# A helical minibinder at the surface of a YhcH/YjgK/YiaL family protein

The target, a YhcH/YjgK/YiaL family protein from Sphingobacteriaceae: MKKIIPALIICLFVINGCKVQNESSKWFQKQPISTGLIPQVSHLTDQKEFEKQYQANKAVWDKSFEFMKNNDLEKMAPGKYPIDGENAYASITEIVDKPIEKTNWESHKKYIDLQYIISGTEKIGLAPSATATITKPYNSEKDVANYKIDDGIFDIATPKVFYLFFPSNAHRPNIMVNEEKVKKLVIKIKVAE

The starting binder, 63 residues long: MLESMTRAELRELNAEVKELEAEVFAEWVDAAMNGADDDELDDIDRREDGLWKLYMATYQALQ

In silico complex, binder last:
């Protein structure tokens, strides 16, 4: 009796999630900053949170997207790069990813992750953080919490899409698809209040 | 205090700190590629973050 009702609610949210993703892609493509940006926003994006955060902190988001547009990311060396002081910065790595059993579910509170695979492929997991079992409580110095999650959604990240992970989004990055190096951009964008 | 430094001293510190930060960033990458555990990676990351923050402070002072 009671367990059937939660399943029906989950199905409704999944259907609405698909609509939100389609609207997120259309909405972002209408923003002037999207012009000339090579990757598209992932269909898994939390549309309402993206619009809210972008509008609340437009200058920082625009500088972050300009960083992606104005740099030849494939030629940039691994390292950390300034974008807008404490509000946004980038990291580029080029490493071989890990077997799934050596990867972690994580979330952040101070920063939003923009993750983009510059070259190669990576498997990335997504799940709601609110209902996940905490395995490491939030550490404010590292801006990270960790979780155990049995039933996340996984996607294959390629250079065609970028991903946004907001505080409510537990994500599991760095999952190996093959043994080749993956060149990856992570932009940290400060959460707007 | 960065406030008492000349611009030439700030440029030199900014360059030196960025070079050190890049070395520690590379140390993190090497440790990750060699299967370091989370505690070891966290120790390296803490050192890198401190250098990054000093780099950004000197960067902003030069603007």
């Amino acid at each position: 009796m009671k367990k059937i009702i939660p399943a029906l609610i989950i199905c409704l949210f999944v259907i609405n999630g698909c609509k939100v993703q389609n609207e997120s892609s259309k909405w972002f493509q209408k923003q002037p900053i999207s012009t000339g940006l090579i990757p598209q926003v992932s269909h898994l994006t939390d549309q309402k949170e993206f619009e809210k955060q972008y509008q609340a902190n437009k200058a920082v988001w625009d500088k972050s997207f300009e960083f992606m547009k104005n740099n030849d990311l494939e030629k940039m060396a691994p390292g950390k790069y300034p974008i807008d002081g404490e509000n946004a910065y980038a990291s580029i790595t080029e490493i071989v990813d890990k077997p799934i059993e050596k990867t972690n579910w994580e979330s952040h509170k101070k920063y939003i992750d923009l993750q983009y695979i510059i070259s190669g492929t990576e498997k990335i997991g997504l799940a709601p953080s609110a209902t996940a079992t905490i395995t490491k409580p939030y550490n404010s110095e590292k801006d990270v919490a960790n979780y155990k999650i049995d039933d996340g959604i996984f996607d294959i990240a390629t250079p065609k899409v970028f991903y946004l992970f907001f505080p409510s989004n537990a994500h599991r990055p760095n999952i190996m698809v093959n043994e080749e190096k993956v060149k990856k951009l992570v932009i940290k964008i400060k959460v707007a209040e | 205090m960065l406030e008492s430094m000349t611009r030439a001293e700030l440029r030199e510190l900014n360059a030196e700190v960025k070079e050190l930060e890049a070395e520690v960033f590379a140390e993190w990458v090497d440790a990750a590629m060699n299967g370091a555990d989370d505690d070891e990676l966290d120790d390296i990351d803490r050192r890198e973050d401190g250098l990054w923050k000093l780099y950004m402070a000197t960067y902003q002072a030069l603007q």

The site lay mainly on the target's strands, at Gly79 to Pro82 and Tyr89 to Ile95, with loop residues such as Pro78, Gly85, Val96 and Lys142 alongside. The binder met it with two helices. Helix 1 presented Lys18, Phe25 and Met33, while helix 2 presented Asp42, Glu48, Trp52 and Met56.

All structures and binding effects here were computed rather than measured, and they may be mistaken. Each candidate was made from the best design so far and compared with it.

## The helices around target Lys80

The first candidate carried W52E in helix 2 and was predicted to weaken binding greatly. Binder Trp52 had rested against target Lys80, Tyr81, Pro82 and Tyr89, but with glutamate there the binder could not be placed reliably. A small charged group probably could not replace the broad indole ring against this largely nonpolar patch.

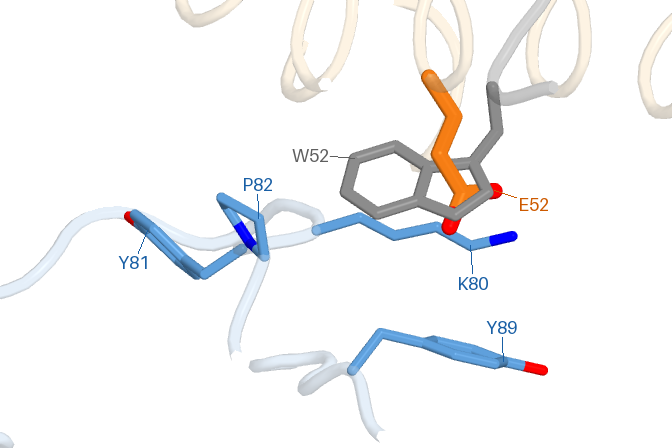
W52E, with the old side chain in gray, the new one in orange, and target Lys80, Tyr81, Pro82 and Tyr89 in blue. The close-ups each come from a single predicted structure, whose polar contacts are dashed; the text counts only contacts that most of the models share.

With E21Y and D42N together, predicted affinity was much lower. Binder Glu21, in helix 1, had only grazed target Lys80, while binder Asp42 had formed a salt bridge with target Lys142. The candidate had no dependable binding position. Both substitutions removed negative charge near a target lysine, a plausible cause, although their effects could not be separated.

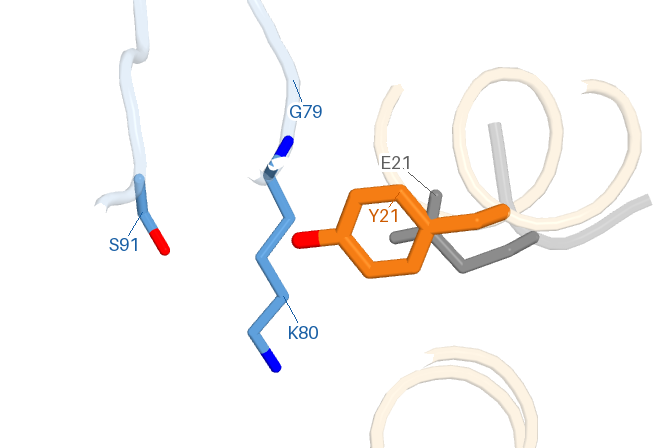
E21Y near target Gly79, Lys80 and Ser91, with the candidate laid onto the earlier design's pose.

The pair R46D and M56I, both in helix 2, was computed to be favorable. Binder Arg46 had made no lasting contact, whereas Asp46 formed a salt bridge with target Lys142. Binder Met56 had lain against target Pro82 and Gly85, and the shorter, branched Ile56 kept only Gly85. The new charge pairing offered a natural explanation, but neither substitution was tested alone. Both were carried forward.

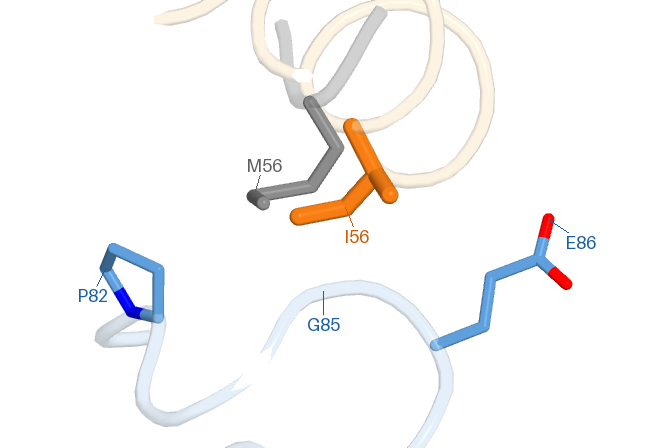
M56I beside target Pro82, Gly85 and Glu86.

Combining F25Y with E48W was predicted to weaken binding sharply. Binder Phe25 had covered target Pro78, Gly79, Lys80 and Thr93, and binder Glu48 had both leaned on Lys80 and paired with its charge. No reliable complex emerged afterward. Tyrosine may have put a hydroxyl where there was little room, and tryptophan exchanged a complementary charge for bulk. Either could have been responsible.

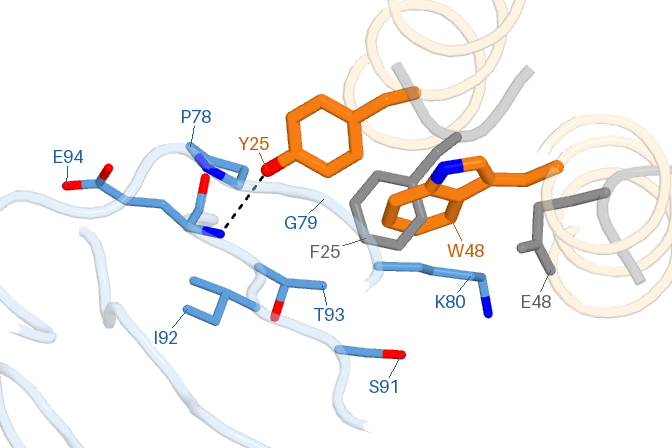
F25Y and E48W with target Pro78 to Lys80 and Ser91 to Glu94.

On its own, E21H gave a much lower predicted affinity. Binder His21 pressed against target Lys80 more fully than glutamate had, yet binder Lys18 lost its hydrogen bond to the Lys80 backbone, and binder Phe25 lost touch with target Thr93. Removing the charge or adding the ring may have shifted the helix. A closer local contact could evidently come at a cost elsewhere.

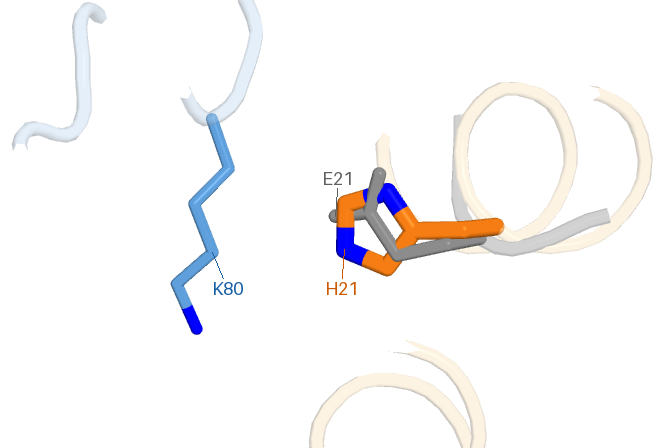
E21H next to target Lys80.

A candidate with E48I and W52F was computed to be strongly unfavorable. Binder Ile48 still touched target Lys80 but could not form the salt bridge, and binder Phe25 lost its contact with that lysine. Binder Phe52 kept the same partners as tryptophan. The missing charge pair was a likely contributor, though the smaller ring could also have mattered.

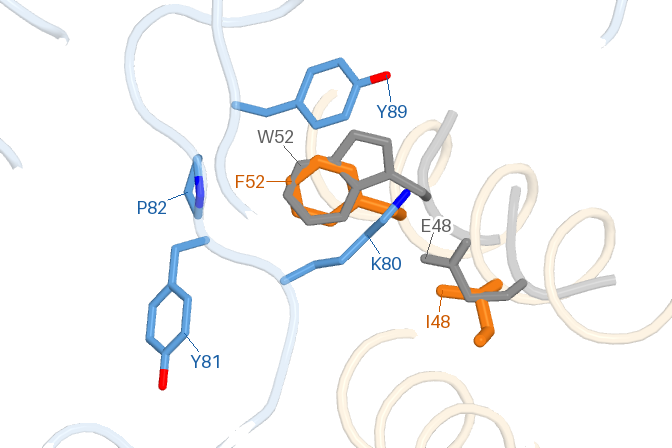
W52F and E48I against target Lys80, Tyr81, Pro82 and Tyr89.

## Helix 1 along the strand at target Ile95

Together, V29E and D43E were predicted to strengthen binding. Binder Val29 had scarcely reached target Ile95. The longer Glu29 lay against target Pro78 and Ile95 and hydrogen-bonded to the backbone of target Glu94. Glutamate can suit such a spot because its methylene groups meet nonpolar neighbors while its carboxylate accepts a hydrogen bond from a backbone amide. Binder position 43 made no persistent contact before or after. This candidate became the best design so far.

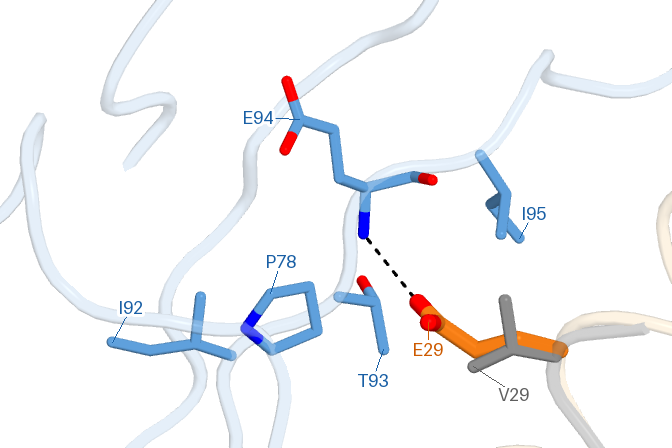
V29E with target Pro78 and Ile92 to Ile95.

Predicted affinity fell steeply with F25V and E29R. Binder Phe25 had by then added target Ile92 to its partners, and binder Glu29 had held the strand backbone. After the substitutions, the binder's placement was uncertain. Valine probably left much of the ring's space empty, and arginine's side chain, a hydrogen bond donor, could not stand in for an acceptor.

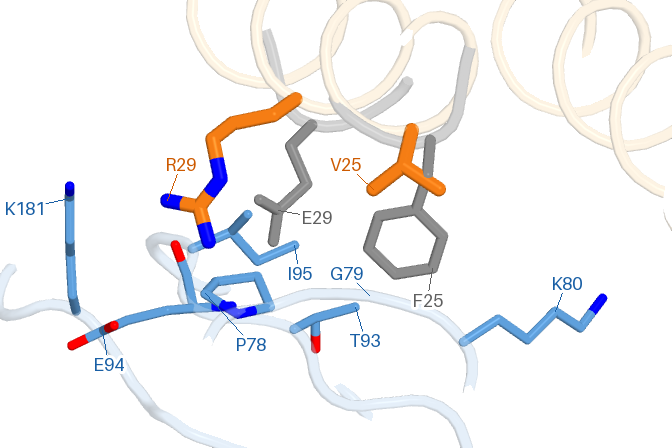
F25V and E29R, laid onto the earlier design's pose, near target Pro78 to Lys80, Thr93 to Ile95 and Lys181.

The single substitution E29V was computed to be unfavorable. Back at valine, binder position 29 lost target Pro78 and the hydrogen bond to target Glu94, keeping only a glancing contact with Ile95. Because binder Glu43 stayed in place, this reversal isolated a predicted benefit of Glu29 itself.

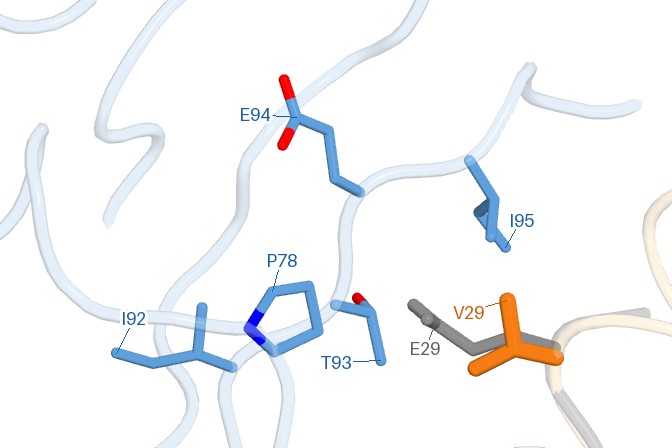
E29V with target Pro78 and Ile92 to Ile95.

Pairing E29R with M33A was predicted to weaken binding considerably. Binder Arg29 merely brushed target Ile95 and lacked glutamate's backbone hydrogen bond, while Ala33 gave up methionine's contact with Ile95. Binder Trp28 also lost Ile95, and binder Phe25 lost target Thr93. This stretch of helix 1 appeared to have loosened from the strand, although each substitution's share remained unknown.

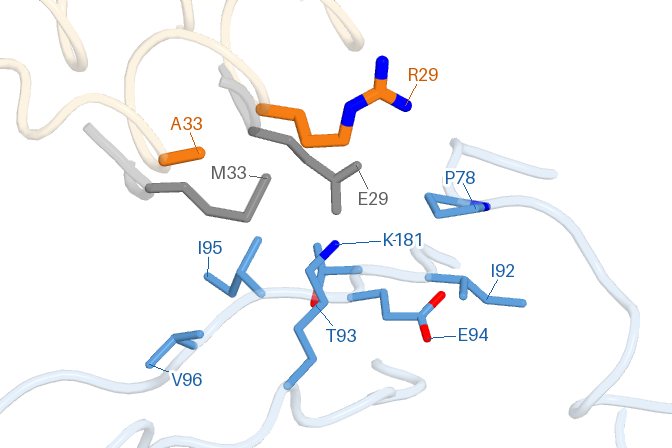
E29R and M33A near target Pro78, Ile92 to Val96 and Lys181.

## The acidic side chains near target Lys142 and Lys80

For E21Q with D46E, predicted affinity was far lower. Binder Asp46 had paired with target Lys142, but Glu46 instead sat near the like charge of target Glu141, and binder Asp42 no longer rested on Lys142. Binder Gln21 touched target Lys80 as lightly as glutamate had, yet binder Lys18 lost its backbone hydrogen bond. Repulsion at one position and lost charge at the other could both have contributed.

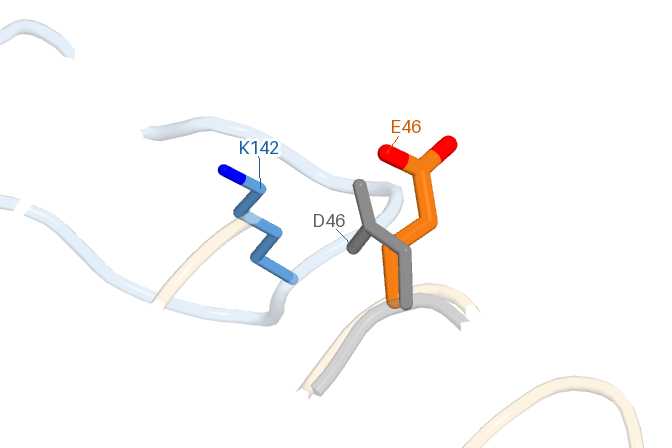
D46E beside target Lys142.

The combination of D46E and E48K was computed to be highly unfavorable. This time binder Glu46 lay against target Lys142 without a salt bridge, and binder Asp42 again lost that lysine. Binder Lys48 had no stable contact, plausibly because it was repelled by target Lys80, the former partner of Glu48. In both candidates containing Glu46, keeping the negative charge had not been enough to keep aspartate's salt bridge.

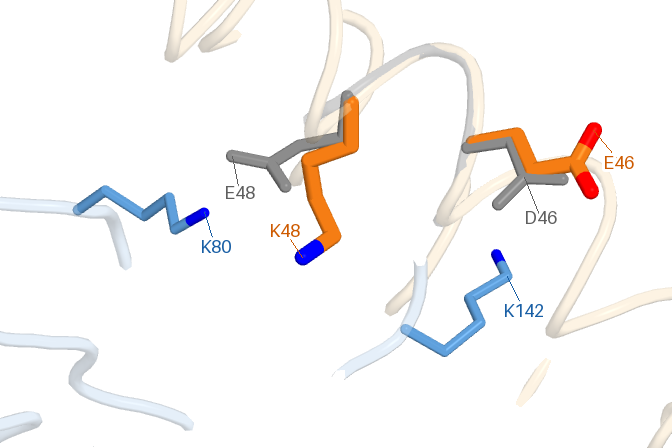
D46E and E48K with target Lys80 and Lys142.

## The aromatic side chains and the rim of the interface

Introducing F25A and D45E lowered predicted affinity greatly. Where binder Phe25 had spanned target Pro78 to Lys80, Ile92 and Thr93, alanine only just reached Gly79. Binder position 45 had no regular partner in either form. A salt bridge appeared between binder Asp49 and target Lys80, but it apparently could not make up for the missing ring.

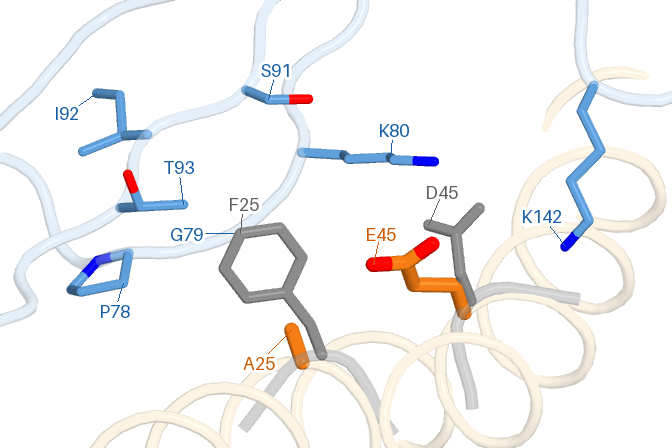
F25A and D45E with target Pro78 to Lys80, Ser91 to Thr93 and Lys142.

Alone, W52F was predicted to weaken binding. Binder Phe52 retained target Lys80, Tyr81, Pro82 and Tyr89. Elsewhere in the binder, Asp49 gained a salt bridge to target Lys80 and Ile56 reached target Pro82, while Asp42 lost target Lys142. These contacts did not clearly explain the result, though the smaller ring may have covered the patch less fully. The setback was milder than with E48I and W52F together, hinting that Glu48 mattered too, but those candidates had different parents.

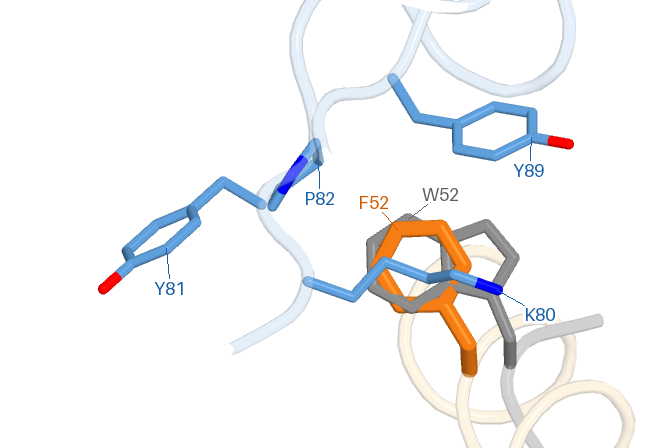
W52F against target Lys80, Tyr81, Pro82 and Tyr89.

The substitution Y59E, near the end of helix 2, gave a higher predicted affinity. Neither Tyr59 nor Glu59 of the binder engaged the target consistently, so the contacts did not explain the gain. A longer-range electrostatic effect was one possibility. Glu59 was kept in the best design so far.

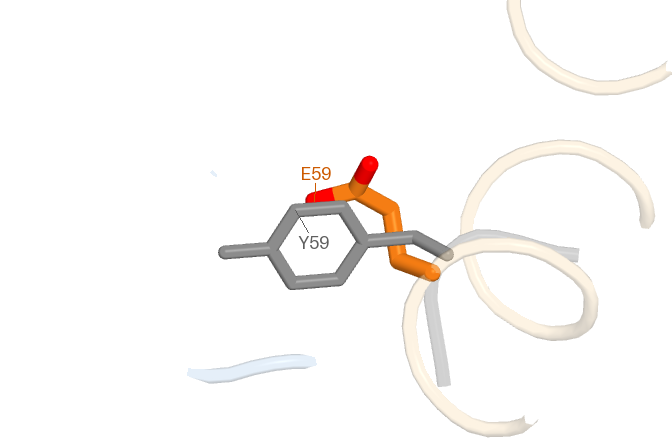
Y59E, with no target residue close enough to be drawn.

In helix 1, E21R was computed to be very unfavorable. Binder Glu21 had only skimmed target Lys80, yet with arginine no trustworthy binding arrangement was found. Every replacement tried here, whether tyrosine, histidine, glutamine or arginine, removed the negative charge. Attraction to Lys80 without a close salt bridge would fit them all, although only histidine and arginine were tested alone.

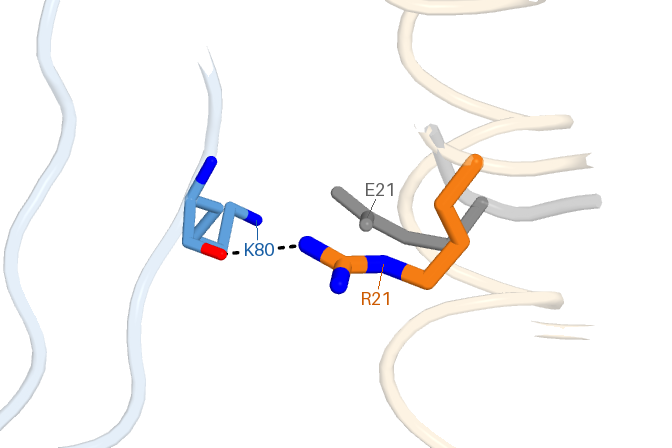
E21R next to target Lys80.

## The whole interface

The best design overall was the Y59E candidate, which also carried V29E, D43E, R46D and M56I. Its predicted affinity was far higher than that of the start, and its interface was modelled with confidence.

Its sequence: MLESMTRAELRELNAEVKELEAEVFAEWEDAAMNGADDDELDEIDDREDGLWKLYIATEQALQ

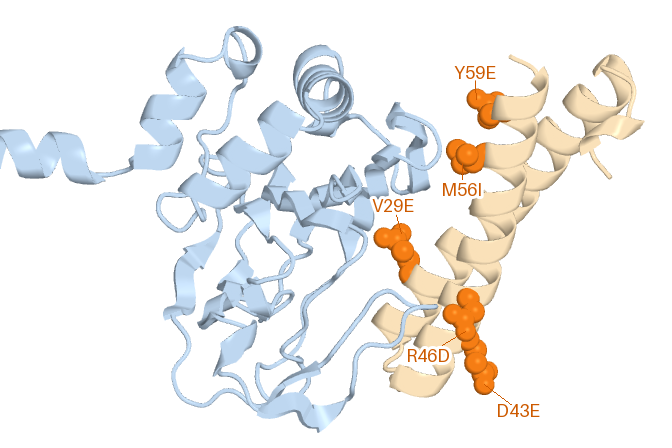
The final complex, with the target in pale blue, the binder in pale orange and side chains that differ from the start as orange spheres.

The predictions favored a binder anchored by aromatic rings, with Phe25 across the target strands at Gly79 and Thr93, and Trp52 over target Lys80 to Pro82 and Tyr89. They favored glutamate at binder position 29, long enough to reach the backbone of target Glu94, with nonpolar Trp28 and Met33 beside it against target Ile95. Acidic side chains suited the target's lysines: binder Glu48 and nearby Glu21 for Lys80, and the shorter Asp46 for Lys142. Binder Lys18 added a hydrogen bond to the Lys80 backbone.

The changes to avoid, on these predictions, were shrinking either aromatic anchor and neutralizing or reversing those acids. Tyr25, Ala33 and Glu46 in the binder also looked unpromising, although each was seen only alongside another substitution.